# Nanobody substitutions against the Fe-S assembly protein IscX

The target, IscX from a Rhodospirillaceae bacterium: MDWEDYDAIGVALAETFPNANHLTISEGDLVRLVLSLPGFTGGTEPDRRALAAVSYAWIAAVEGPDDSSPYESKA

The starting nanobody, numbered sequentially along its chain: QVQLVESGGGLVQPGGSLRLSCAASGFTLSTYDMGWFRQDPGKEREFVAALFDFGGITAYADSVKGRFTISRDNAKNTLYLQMNNPKPEDTAVYYCARARGYGNALIPEGYDYWGQGTQVTVSS

Predicted structure:
């Protein structure tokens, strides 16, 4: 998984860092979180378009209905 | 001189609680990503929890999510691991560590300073 896999990164961020504020994080701090994701192999210097795509994908992953459902606790 | 000194380990019963402390000296703890790891004899160190130096952001190993909480007290320059509802599987030596900076803060290779470890034993 590298910087071009922005949808997968967004989901992984939401799962790995559920208490992170996806709306207020700085670009530098976003890079630091992505570098800690399991299986991430991208470089430390993403371009701005890659960061923007990741940021939007993370917003989409967090604001989905995954943890507000009354059904999530069955397992 | 950077030093990390763990304390608070010991024997705990399943369903109880225990709080580990890591006193940091030689640096300001809140300016570094910090982690707790644990190790069984003959095995590699296993990630338990990380606290990033920004936003109060934390990450936990799946095996401890909802049971353990990493935190810090900046005035005391001390990192904590609150261990609620411990299980026999949580028996290990627990290590406090300071991250080297960029890189993966959820694996031992992301860390360059380690404490001596404190033994936690959860009775079966």
């Amino acid at each position: 998984m590298d910087w071009e896999d922005y949808d997968a990164i967004g989901v992984a961020l939401a799962e790995t860092f559920p208490n992170a504020n996806h709306l207020t994080i700085s670009e530098g701090d976003l890079v630091r979180l992505v570098l800690s994701l399991p299986g991430f192999t991208g470089g430390t210097e993403p371009d701005r378009r890659a960061l923007a795509a990741v940021s939007y994908a993370w917003i989409a992953a967090v604001e989905g209905p995954d943890d507000s459902s009354p059904y999530e606790s069955k397992a | 001189q950077v030093q990390l000194v763990e304390s608070g380990g010991g024997l705990v019963q399943p369903g109880g609680s225990l709080r580990l402390s890591c006193a940091a000296s030689g640096f300001t703890l809140s300016t570094y990503d910090m982690g707790w790891f644990r190790q069984d004899p003959g095995k590699e160190r296993e990630f338990v929890a990380a606290l990033f130096d920004f936003g109060g952001i934390t990450a936990y190993a799946d095996s401890v999510k909802g049971r353990f909480t990493i935190s810090r007290d900046n005035a005391k320059n001390t990192l904590y691991l609150q261990m609620n509802n411990p299980k026999p599987e949580d028996t290990a030596v627990y290590y406090c560590a300071r991250a080297r900076g960029y890189g993966n803060a959820l694996i031992p290779e992301g860390y360059d300073y380690w404490g001596q470890g404190t033994q936690v034993t959860v009775s079966s």

All structures and binding outcomes described here are computed predictions, not measurements.

## 1. L106A

Binder Leu106, in CDR3, rests against target Ser36. For L106A, the model expects binding to fall. The variant has no reliable placement, perhaps because alanine covers too little surface, and the starting design remains the running best.

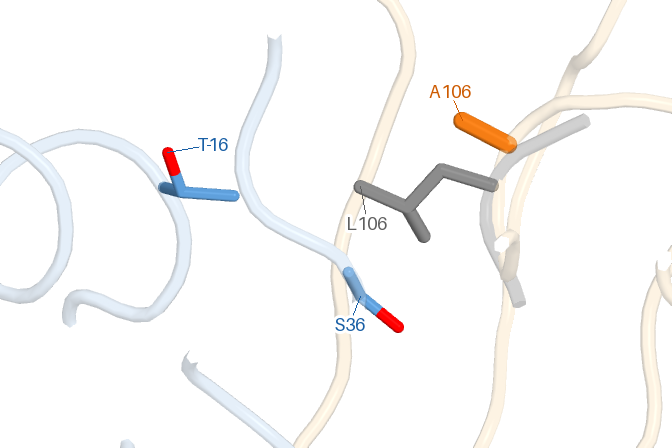
L106A overlaid on the earlier pose near target Thr16 and Ser36, with the old side chain gray, the new one orange and target residues blue. Each close-up shows one of several predicted models, with close polar atoms joined by dashes; the text goes by what most predictions agree on, which may be fewer bonds.

## 2. I57F

Ile57, in the binder's CDR2, nestles among target Phe17, Ala20 and Leu33. With I57F in place, the nanobody is predicted to bind less well. Its pose is uncertain, and a rigid ring may be too bulky for this hydrophobic patch. Isoleucine stays.

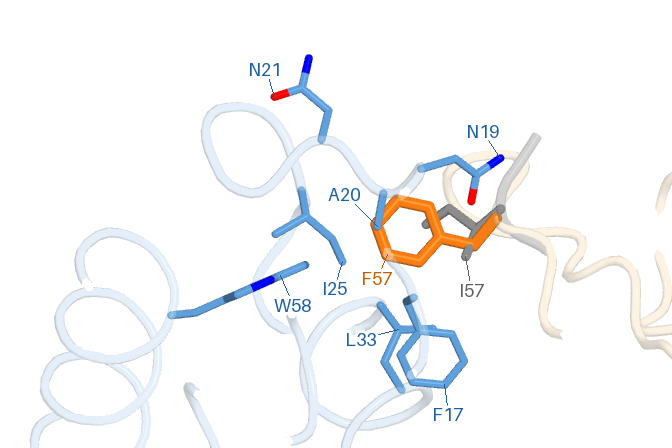
I57F overlaid on the earlier pose near target Phe17, Ala20 and Leu33.

## 3. A59I+N104I

Binder Ala59 (CDR2) contacts target Phe17, and binder Asn104 (CDR3) meets target Ser36. Where A59I+N104I is made, predicted affinity slips. No dependable pose emerges, and neither substitution is kept. Either branched side chain could crowd its neighbour, but their effects cannot be separated.

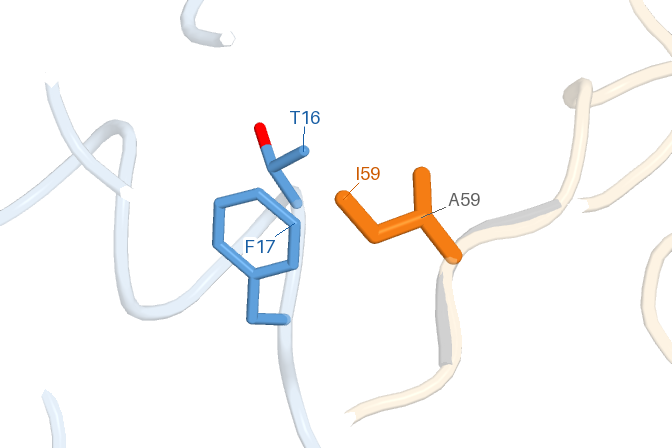
A59I overlaid on the earlier pose near target Thr16 and Phe17.

## 4. D33Y

Binder Asp33, in CDR1, forms a salt bridge with target Arg32. Given D33Y, the variant is expected to fall short of the running best. It cannot be placed with confidence and is dropped. Tyrosine removes the charge and adds a large ring, either of which might matter.

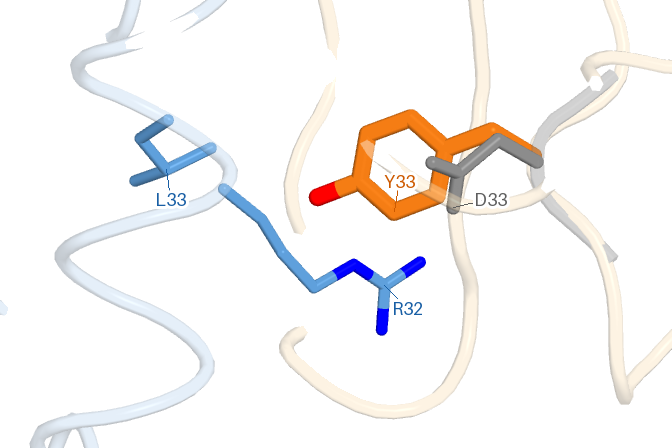
D33Y overlaid on the earlier pose near target Arg32 and Leu33.

## 5. F52Y+G103P

Binder Phe52 (CDR2) lies against target Phe17 and Leu33, while binder Gly103 (CDR3) only grazes target Leu35 and Ser36. F52Y+G103P is expected to weaken the complex. The pose is unresolved and the pair is discarded. A hydroxyl may suit the nonpolar patch poorly, or proline may constrain the loop.

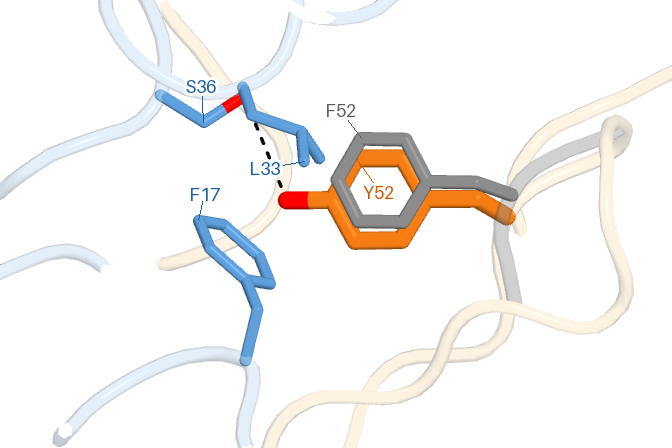
F52Y with target Phe17, Leu33 and Ser36.

## 6. F54W

Binder Phe54, in CDR2, covers target Asp29, Arg32 and Leu33. For F54W, predicted binding falls. With no trustworthy pose, one can only infer that the larger indole fits this helical surface less well. Phenylalanine is retained.

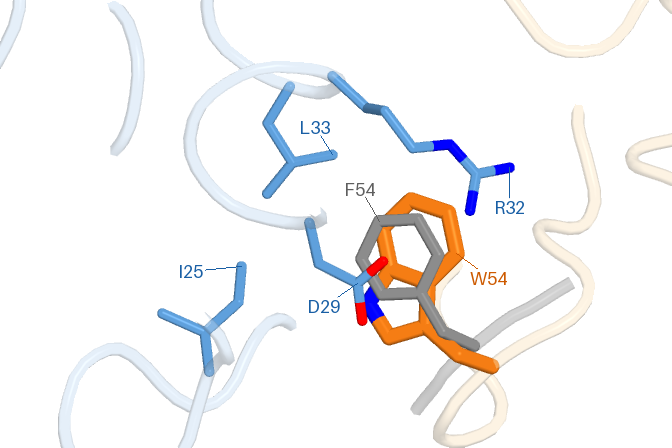
F54W with target Asp29, Arg32 and Leu33.

## 7. F52L+G103D

This round returns to binder Phe52, against target Phe17 and Leu33, and binder Gly103, at the fringe of target Leu35 and Ser36. With F52L+G103D, the nanobody plausibly binds worse, according to the model. Its placement is doubtful, and the pair is rejected. Lost aromatic contact or lost glycine flexibility could be responsible.

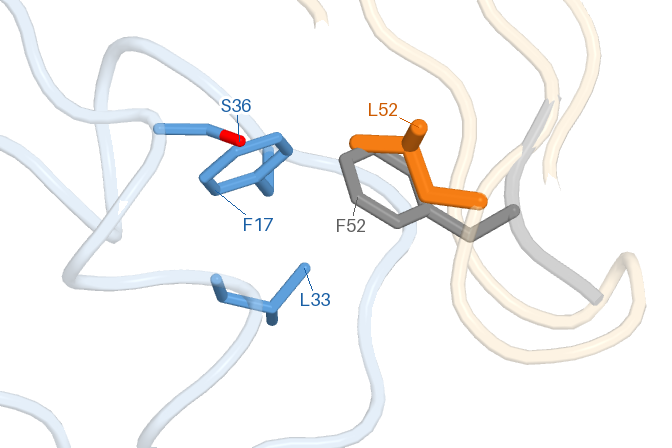
F52L overlaid on the earlier pose near target Phe17, Leu33 and Ser36.

## 8. I57D+A105G

Binder Ile57 touches target Phe17, Ala20 and Leu33, and the backbone of binder Ala105 (CDR3) hydrogen-bonds to target Ser36. Under I57D+A105G, computed affinity slips. No pose is convincing, and neither change persists. Burying a carboxylate among nonpolar residues is probably costly, although glycine may also loosen CDR3.

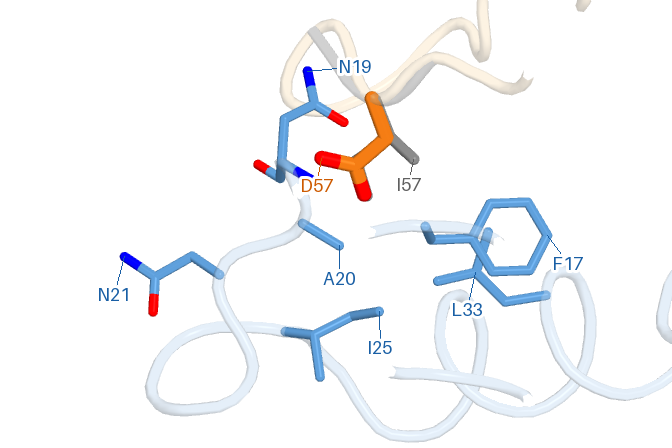
I57D overlaid on the earlier pose near target Phe17, Ala20 and Leu33.

## 9. T58R

Binder Thr58, in CDR2, hydrogen-bonds to target Asn19 through both backbone and side chain. Given T58R, the variant is expected to trail the running best. Its pose is unsettled, so threonine stays. Long, flexible arginine probably cannot reproduce the hydroxyl's short-range bond.

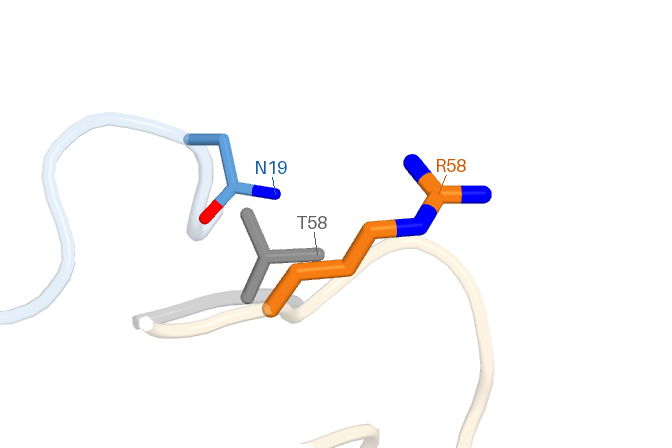
T58R with target Asn19.

## 10. N104R+I107L

In the binder's CDR3, Asn104 rests on target Ser36, while Ile107 has no persistent target contact. N104R+I107L is expected to strengthen the complex, and the variant becomes the running best.

Binder Arg104 forms a main-chain hydrogen bond with the backbone of target Leu35, and Leu107 still makes no lasting contact. Binder Phe52 now also reaches target Ser36, and binder Leu106 meets target Pro38. This suggests a reseated CDR3 rather than a new charge pair, though neither substitution can be credited alone.

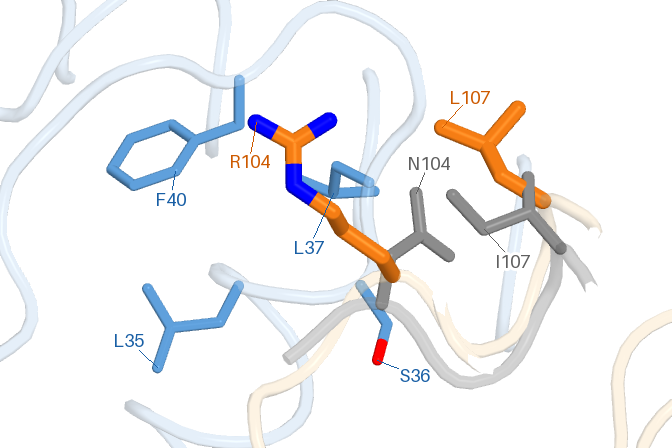
N104R+I107L with target Leu35, Ser36, Leu37 and Phe40.

## 11. D33V

Binder Asp33 enters this round salt-bridged to target Arg32. For D33V, the model expects binding to rise sharply, and the variant takes over as the running best.

Val33 has no stable target contact. Binder Asp53 also loses its salt bridge to target Arg32, and binder Arg104 its bond to target Leu35, while binder Tyr102 settles against Arg32. A small, neutral residue may let this ring approach the arginine, trading exposed ion pairs for close packing. Tyrosine at position 33, tried on the starting design, may have been too large to allow that.

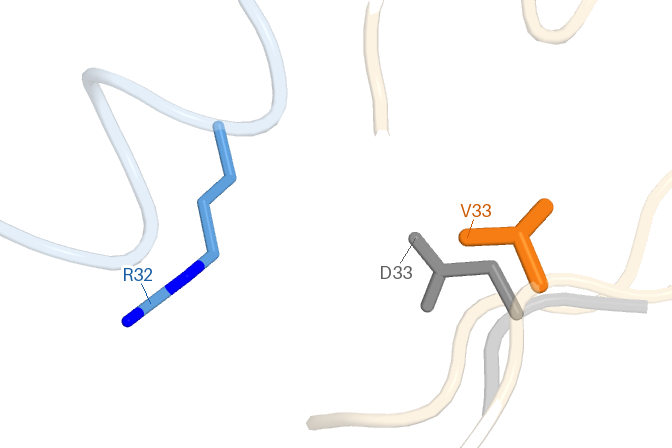
D33V with target Arg32.

## 12. I57P+A105V

Binder Ile57 sits among target Phe17, Ala20 and Leu33, and binder Ala105 now only brushes target Ser36. With I57P+A105V, the nanobody is predicted to bind far worse. It finds no reliable pose and is discarded. Proline could distort the CDR2 backbone beside target Asn19, though valine may contribute.

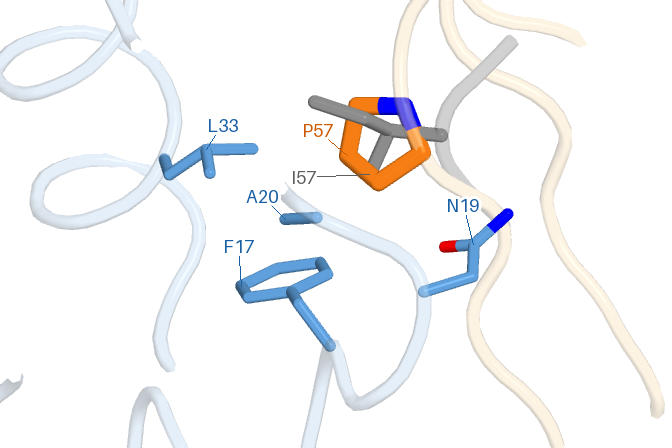
I57P overlaid on the earlier pose near target Phe17, Asn19, Ala20 and Leu33.

## 13. L106R

Binder Leu106 leans on target Pro38. Where L106R is made, predicted affinity drops steeply. The pose is uncertain, and leucine is kept. Together with the earlier alanine result, this suggests a need for a sizeable nonpolar side chain.

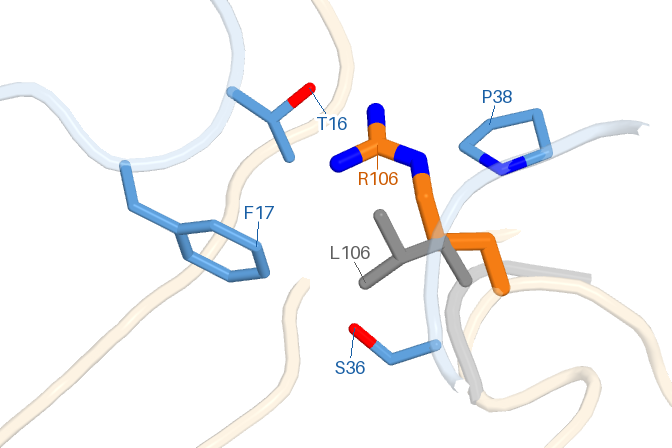
L106R with target Thr16, Phe17, Ser36 and Pro38.

## 14. A99D+Y102D

In the binder's CDR3, Ala99 has no regular target contact, while Tyr102 lies against target Arg32. Given A99D+Y102D, the variant is expected to bind less well than the running best, and it is not carried forward.

Neither aspartate holds a contact with the target. Binder Asp53 regains its salt bridge with target Arg32, and binder Gly103 gains a backbone-to-backbone hydrogen bond with target Ser36. These apparently fail to compensate for the lost ring, although Asp99 may carry its own cost.

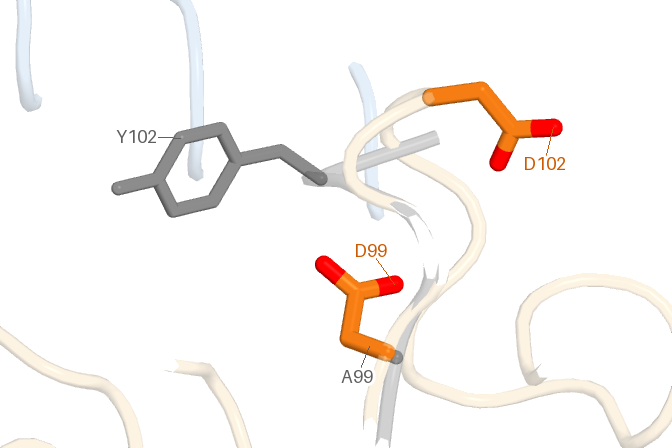
A99D+Y102D with the old binder overlaid on the new pose, and no target residue close enough to draw.

## 15. F52R

Binder Phe52 spans target Phe17, Leu33 and Ser36. F52R is expected to weaken the complex greatly. No credible pose results, and phenylalanine stays. Arginine would probably bring an unpaired charge into a largely hydrophobic site.

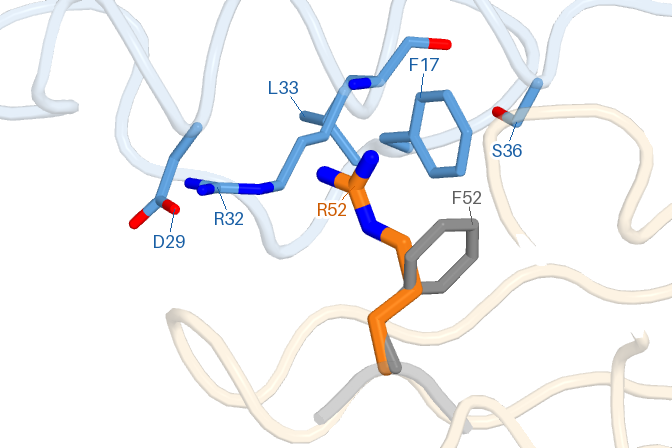
F52R overlaid on the earlier pose near target Phe17, Leu33 and Ser36.

## 16. F52I+L107E

Binder Phe52 contacts target Phe17, Leu33 and Ser36, and binder Leu107 by now touches target Pro38. For F52I+L107E, predicted binding falls markedly. The variant cannot be reliably positioned and is set aside. Isoleucine may not replace the flat ring, and glutamate may suit the proline surface poorly; either could explain the loss.

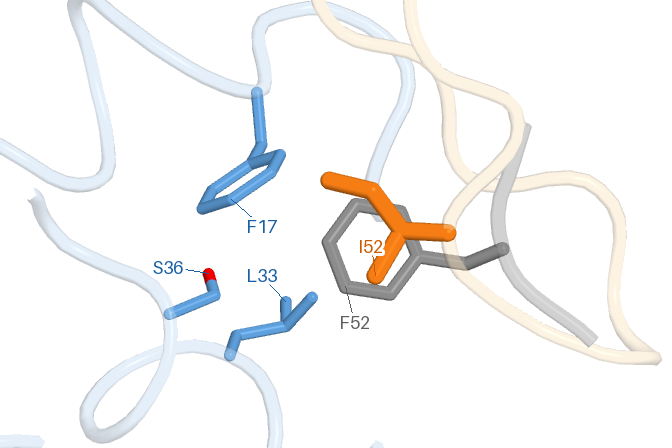
F52I overlaid on the earlier pose near target Phe17, Leu33 and Ser36.

## The final design and what IscX favors

The best design carries D33V+N104R+I107L and is predicted, with a confident interface, to bind far better than the start: QVQLVESGGGLVQPGGSLRLSCAASGFTLSTYVMGWFRQDPGKEREFVAALFDFGGITAYADSVKGRFTISRDNAKNTLYLQMNNPKPEDTAVYYCARARGYGRALLPEGYDYWGQGTQVTVSS

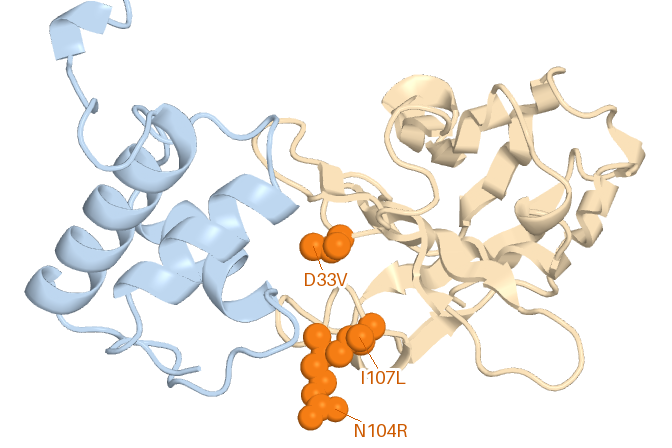
The final complex, with the target pale blue, the binder pale orange and side chains that differ from the start as orange spheres.

The predictions favor a closely fitted hydrophobic CDR2 over target Phe17, Ala20 and Leu33, with phenylalanine at binder positions 52 and 54, isoleucine at 57 and alanine at 59. Polar anchors lie alongside: binder Thr58 and the Gly56 backbone hydrogen-bond to target Asn19, and framework Lys65 to the backbone of target Glu15.

Near target Arg32, they favor aromatic Tyr102 and small, neutral Val33 over binder salt bridges. Target Pro38 appears best served by leucines at binder positions 106 and 107; Arg104 accompanies them but has no isolated benefit.

The predictions argue against charges on the hydrophobic contacts, larger rings at binder positions 54 and 57, and a bulky residue at 33. They also disfavor replacing Phe52 or Thr58 and shortening Leu106, with less certainty wherever substitutions were tested only in pairs.